Client: The site I'm asking about has an arginine in a loop, close to an aspartate and a tyrosine. It belongs to a putative Se/S carrier protein-like domain-containing protein from Clostridia, and the binder is a nanobody.

The target, possibly one domain of the protein: MDVRMITVSSQTIAIKAQRMLRKNGIRCKIVRPSPRQTPHGCGFGLQVDVYSVAAAMDFLEAADIPFGDVVG

The starting nanobody: EVQLQASGGGFVQPGGSLRLSCAASGATVSDGDMGWFRQAPGKEREFVSAIGGINSNKHYYADSVKGRFTISRDNSKNTVYLQMNSLRAEDTATYYCAWRSSDDDSVAWDYWGQGTQVTVSS

The two are predicted to dock like this:
Amino acid sequence: MDVRMITVSSQTIAIKAQRMLRKNGIRCKIVRPSPRQTPHGCGFGLQVDVYSVAAAMDFLEAADIPFGDVVG
Amino acid sequence: EVQLQASGGGFVQPGGSLRLSCAASGATVSDGDMGWFRQAPGKEREFVSAIGGINSNKHYYADSVKGRFTISRDNSKNTVYLQMNSLRAEDTATYYCAWRSSDDDSVAWDYWGQGTQVTVSS
């Protein structure tokens, strides 16, 4: 697949993450994961291109924005 | 209507080179992202390389092609190129170019060319 989803626990975190990633040139869209993609049925995802996952994770870590598993 | 024409495929021996072209009409390629993808028979389509729009100015490569493939754009010809060097048998696939506008955050690729065949065989 040419798309990945970085999971986050809340909409507030997702919006903060998307804003920061866009500012750094990373295209991403906020989505709701399917029940199969989230272990406990709640959460949000940041859809990114497969080639952006490593950079996106680096930016999130540097900004202390918590994220969960990368799925997809 | 956006149309993409991929060309430049062919037969080549291992270690050889090819240059693919993707010419676009109906959109200015630098107003969005252009990507190269490939699909071998019986396998899923996979990402190869991408070049961001003029404001992104970034080049991306799948790990399997880094150091061997180079993506570039000629805005005067509204065309994106993929220079493929040191070709291997596993690079054999139909190569597709795709384009998407910078207008939204969707990660979907909206426009696809018909593909050009690359065959690497001894």

Consultant: That arginine is target R27, and the other two are D49 and Y51. At the start, the nanobody's CDR3 loop runs along R27, while its framework and CDR2 meet Y51. Numbering is sequential along each chain, with no antibody scheme. Every structure and binding verdict here is computed from a modelled interface, not measured.

Client: Replacements are always in the nanobody, and each variant is compared with the parent, the best design so far. D33 in CDR1 forms a salt bridge with target R27, and S101 in CDR3 makes a backbone hydrogen bond to it. Does predicted binding rise after D33Q+S101I?

Consultant: No, it falls. The pose changes, and Q33 finds no steady partner, though I101 keeps the backbone bond. Losing the charge pair may be the cost, but the two replacements can't be separated.

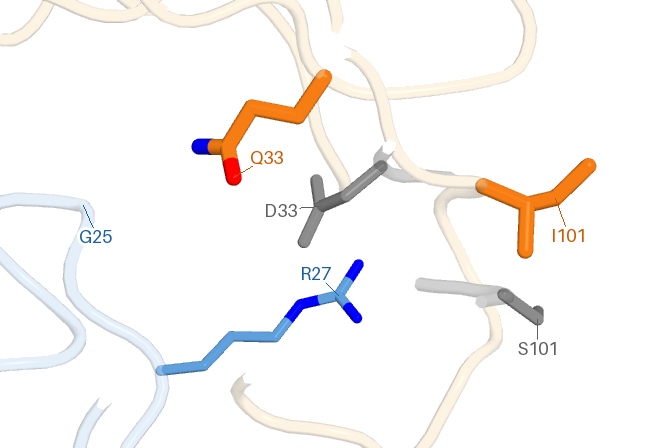
D33Q+S101I near target G25 and R27, with old side chains gray, new ones orange and target residues blue. Dashes in these pictures mark polar contacts in a single prediction; a bond that most other predictions lack is treated as absent in the text.

Client: D105 in CDR3 pairs with target R22, hydrogen-bonds to Q18 and rests against K29. Suppose S101A+D105L were present. Would the predicted binder be poorer?

Consultant: Yes, far poorer, with no reliable placement on the target. Leucine can't make aspartate's polar contacts, which may matter, although S101 changes too.

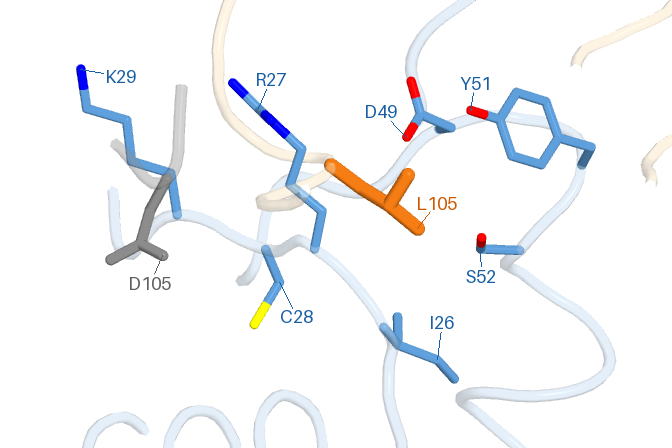
D105L on the parent's pose, near target R27, C28 and K29.

Client: R100 in CDR3 lies against target R27 despite their like charges, forms a salt bridge with D49 and hydrogen-bonds to Y51. Is R100Q+S101L bad news for predicted binding?

Consultant: Yes, it suffers badly, and no convincing complex emerges. Glutamine is shorter and uncharged, so I suspect the loss of the D49 pairing, without clearing S101L.

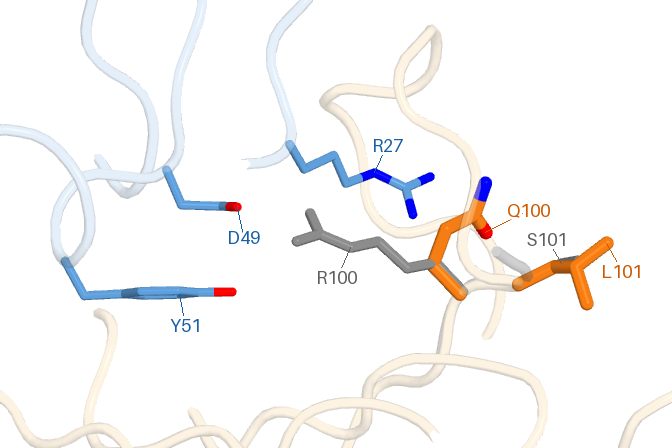
R100Q+S101L on the parent's pose, near target R27, D49 and Y51.

Client: K58 in CDR2 hydrogen-bonds to the backbone of target N24. Does predicted binding rise after K58L?

Consultant: No, it falls. L58 makes no lasting contact, and the pose shifts, moving framework F37 and R45 from target D2 to Y51. In this parent, leucine seems to give up a hydrogen bond for nothing in return.

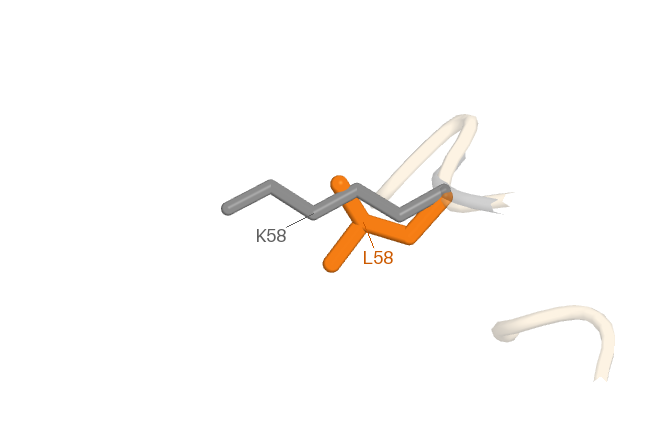
K58L, with the parent laid onto the new pose.

Client: With R100H+D105G, the residues that pair with target D49 and R22 both change. Would that be a poorer binder in the model?

Consultant: Yes, much poorer, and its position is uncertain. Histidine is short and mostly neutral, and glycine has no side chain, so either could be responsible.

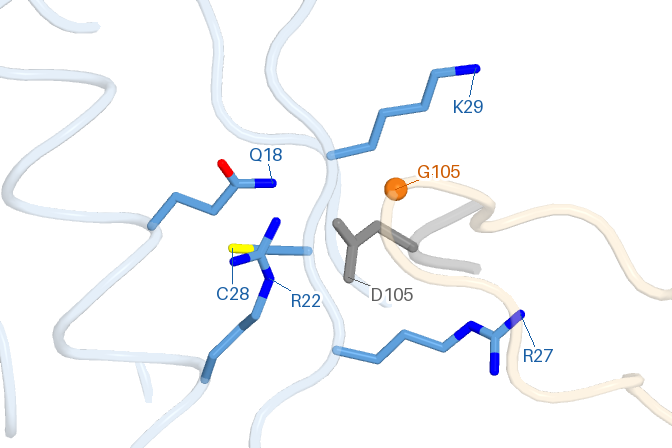
D105G on the parent's pose, near target Q18, R22 and K29.

Client: D104 in CDR3 meets target R27 through a salt bridge and a backbone hydrogen bond. Is D104A bad news?

Consultant: No, the prediction is neutral. A104 keeps the backbone bond, and the framework again slides from target D2 toward Y51. This salt bridge looks dispensable, perhaps because R27 has other partners.

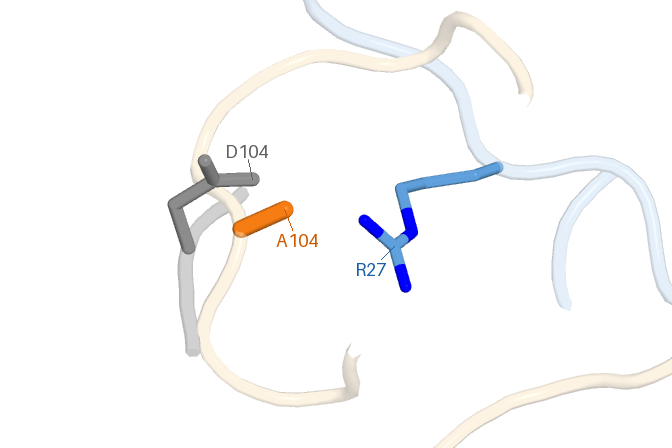
D104A near target R27, with the parent laid onto the new pose.

Client: W109 in CDR3 only grazes target D49 and Y51. Is binding predicted to rise after W109Q?

Consultant: No, it falls steeply, and the nanobody has no dependable pose. Such light contacts don't explain that. The tryptophan may support the shape of CDR3 itself.

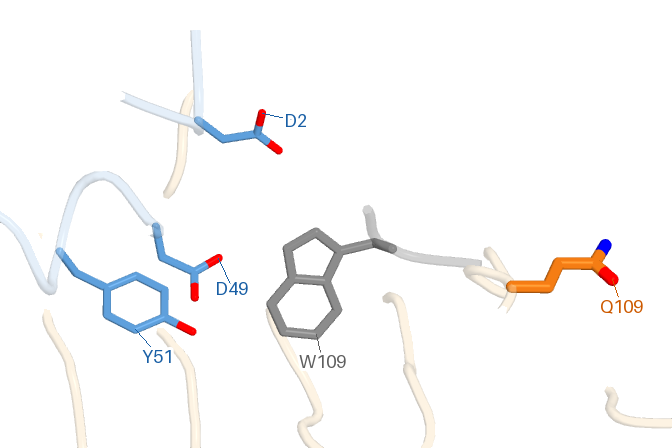
W109Q on the parent's pose, near target D2, D49 and Y51.

Client: In CDR3, S102 brushes target R27, and V107 sits against V3, Q47 and V48. Suppose we have S102D+V107F. Is the predicted binder poorer?

Consultant: No, better, and this becomes the parent. D102 forms a salt bridge with R27, while F107 keeps valine's contacts and also reaches target M1, R27, C28 and D49. Nanobody S56 and Y60 gain contacts with target G25 and S52, while those with D2 and Q18 go. The ring probably fills space that valine leaves empty, though the new charge may contribute.

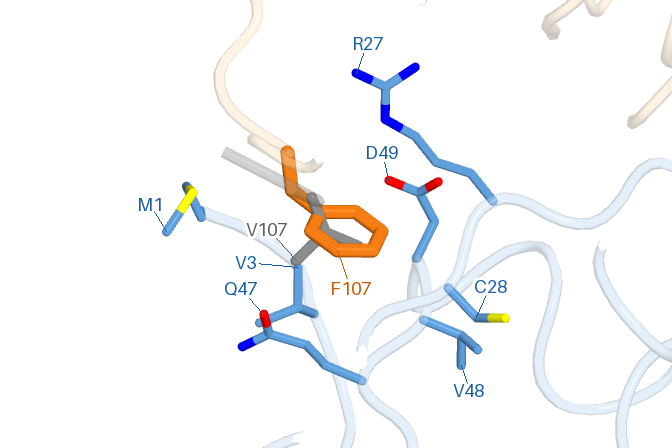
V107F among target M1, V3, R27, C28, Q47, V48 and D49.

Client: W109 now rests on target Y51, and R100 still engages R27, D49 and Y51. Is R100G+W109F bad news for predicted binding?

Consultant: Yes, it suffers heavily, leaving no trustworthy pose. Phenylalanine preserves an aromatic ring, so deleting the arginine side chain is the likelier cause, but neither is isolated.

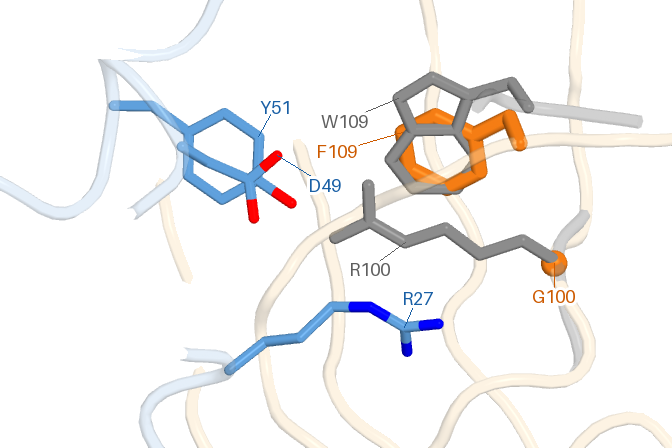
R100G+W109F on the parent's pose, near target R27, D49 and Y51.

Client: S106 in CDR3 makes a backbone hydrogen bond to target R27. Does predicted binding rise after S106N?

Consultant: Yes, it rises, and N106 is carried forward. Its own bond is unchanged, but its neighbours rearrange. D104 turns to pair with target R22, D103 takes over the backbone bond to R27, and D102 loses its salt bridge. The benefit is probably indirect, through the loop's shape.

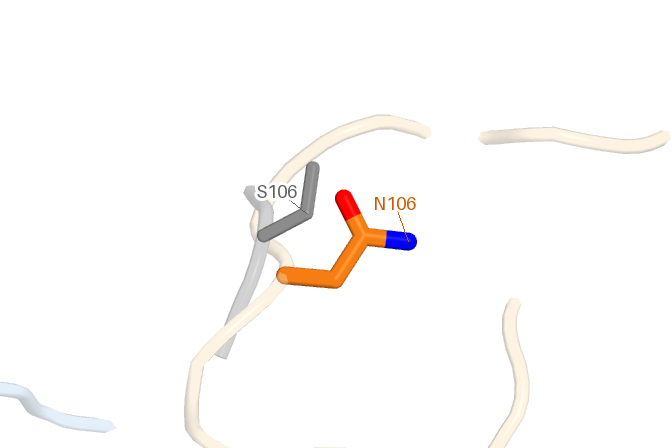
S106N in close-up.

Client: In this parent, K58 lies against target F59, and N106 has that bond to R27. Would K58L+N106S give a poorer predicted binder?

Consultant: No, one about as good, so the parent stays. L58 settles against target I26, and the CDR3 contacts largely revert. Since the return to serine undoes a gain, leucine may be compensating, now that lysine has no N24 bond to lose.

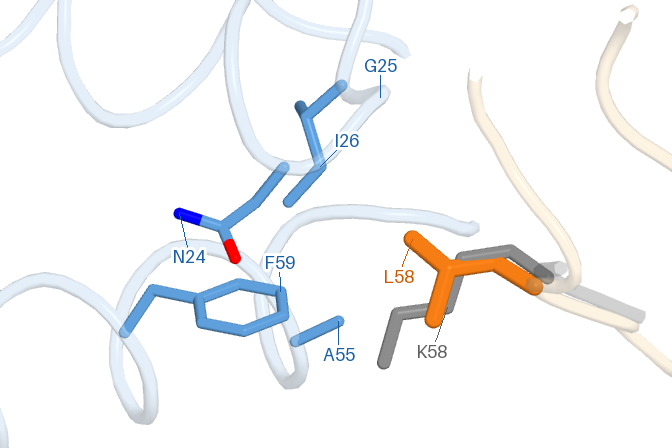
K58L near target N24, G25, I26 and F59.

Client: Is R100S by itself bad news, given the arginine's contacts with target R27, D49 and Y51?

Consultant: Yes, predicted binding suffers greatly, and the model can't place the nanobody with confidence. This isolates position 100. Serine presumably lacks the reach and charge to link D49 and Y51.

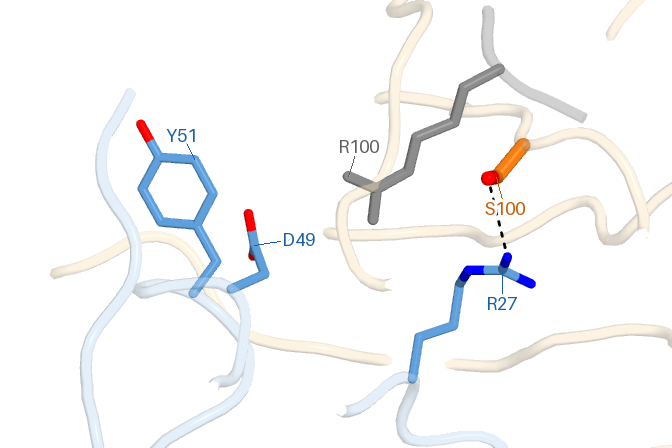
R100S on the parent's pose, near target R27, D49 and Y51.

Client: D105 now has its salt bridge with target R22 and a backbone hydrogen bond to K29. Does predicted binding rise after D105N?

Consultant: No, it stays flat, and the parent keeps D105. Asparagine hydrogen-bonds to R22 and retains the K29 bond. A polar group of this size appears sufficient, even without charge.

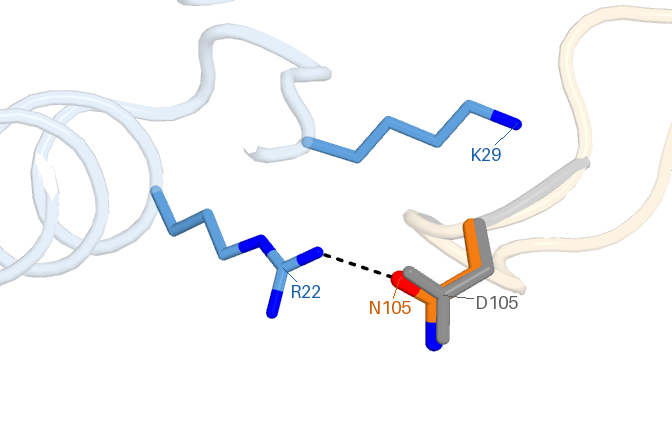
D105N near target R22 and K29.

Client: Suppose that same aspartate changes through D105P. Is the binder expected to be poorer?

Consultant: Yes, far poorer. P105 only skims target R27 and K29, and D104 loses R22 too. Proline has neither a polar side chain nor a backbone NH, and its rigidity probably distorts the loop.

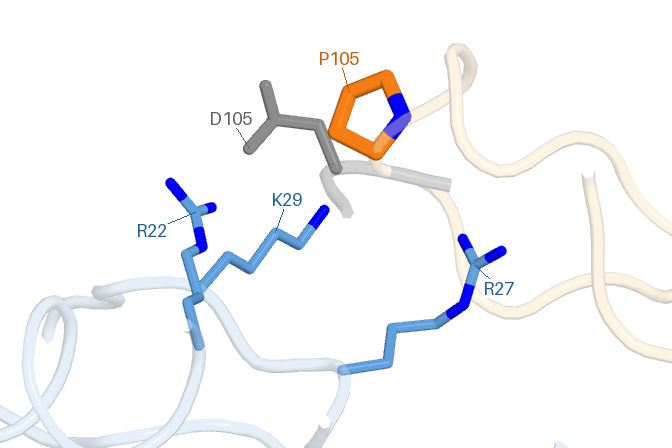
D105P near target R22, R27 and K29.

Client: F107 is surrounded by target M1, V3, R27 to K29, and Q47 to D49, while D105 holds R22 and K29. Is D105W+F107L bad news?

Consultant: Yes, predicted binding drops sharply. W105 leans on R22 and R27 without the polar bonds, and L107 keeps only R27, Q47 and V48. Nanobody S56, K58 and Y60 lose contacts as well. Both replacements plausibly loosen the fit, in unknown shares.

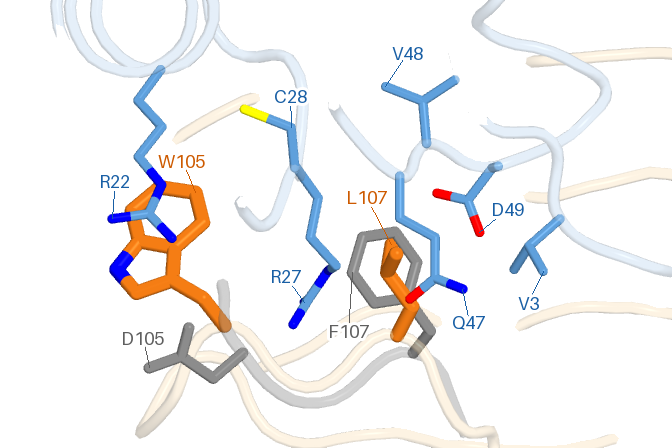
D105W+F107L near target V3, R22, R27, Q47 and V48.

Client: A108 in CDR3 is just within reach of target M1, and K58 still lies against F59. Does predicted binding rise after K58L+A108H?

Consultant: Yes, it rises, making this the parent. L58 nestles against target G25 and I26, and H108 against M1. Leucine suits that nonpolar patch and histidine offers more surface than alanine, so either or both may help.

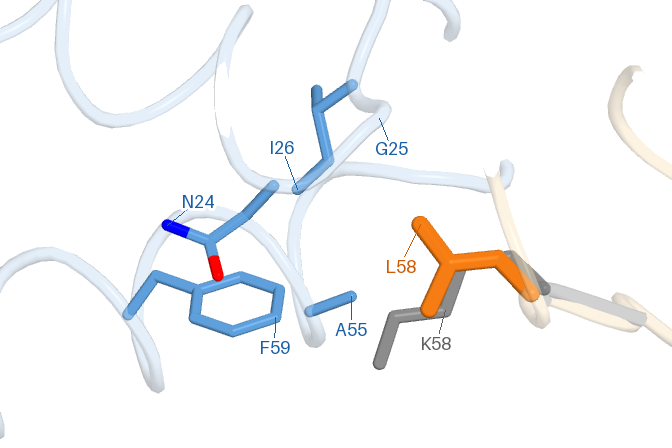
K58L beside target G25, I26 and F59.

Client: A50 in CDR2 touches target Y51, and R100 still links it with D49. Would A50V+R100E make a poorer binder in the model?

Consultant: Yes, much poorer, with no credible pose. Glutamate might seem a good match for target R27, but it would also face the negative D49. Valine could crowd Y51 too, so the cause remains open.

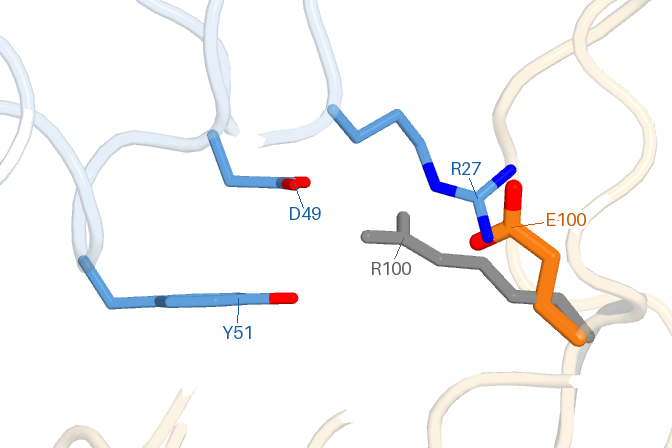
R100E on the parent's pose, near target R27, D49 and Y51.

Client: F107 still spans the patch from target M1 and V3 to C28 and V48. Is F107I bad news for predicted binding?

Consultant: Yes, it suffers badly. I107 misses target M1, K29 and D49. The pose shifts, CDR2 loses several contacts, and nanobody D63 comes near target D58, a like charge. Being hydrophobic seems insufficient here without the broad, flat ring.

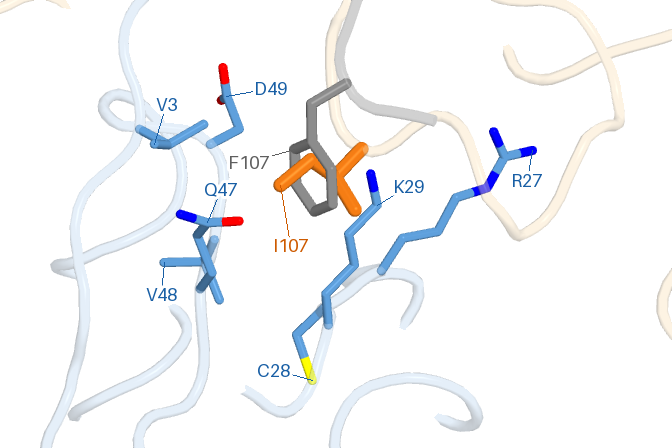
F107I near target V3, R27, C28, K29, Q47, V48 and D49.

Client: Which design is best overall?

Consultant: The one carrying K58L+S102D+S106N+V107F+A108H. It is predicted to bind far better than the start, with a confidently modelled interface.

Its sequence: EVQLQASGGGFVQPGGSLRLSCAASGATVSDGDMGWFRQAPGKEREFVSAIGGINSNLHYYADSVKGRFTISRDNSKNTVYLQMNSLRAEDTATYYCAWRSDDDDNFHWDYWGQGTQVTVSS

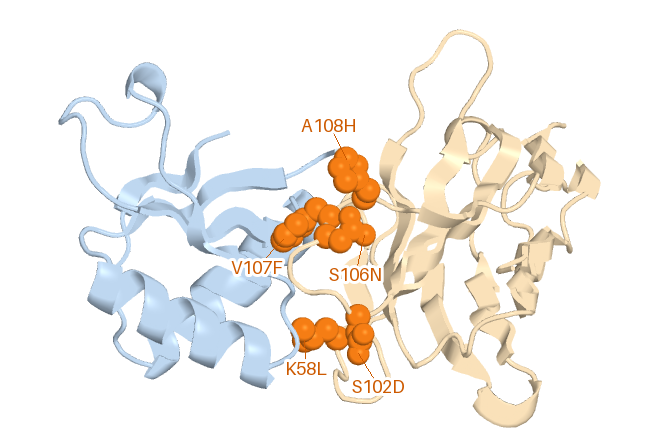
The final complex, target pale blue and nanobody pale orange, with side chains that differ from the start as orange spheres.

Client: So what does this target want from a binder?

Consultant: The predictions favor a CDR3 that follows target R27 with backbone hydrogen bonds, supported by a salt bridge from nanobody D33. They favor arginine at 100, reaching target D49 and Y51, and phenylalanine at 107, covering the patch around target V3, C28 and V48. Position 105 suits aspartate or asparagine facing target R22, asparagine at 106 appears to shape the loop, and tryptophan is favored at 109, beside target Y51.

At the edges, leucine at 58 and histidine at 108 are favored together, though leucine alone costs predicted binding in the starting design. The predictions argue against giving up R100, putting proline at 105 or glutamine at 109, and trading the ring at 107 for a smaller aliphatic side chain. Other nonpolar residues at 105 also look risky, though they appear only alongside other replacements.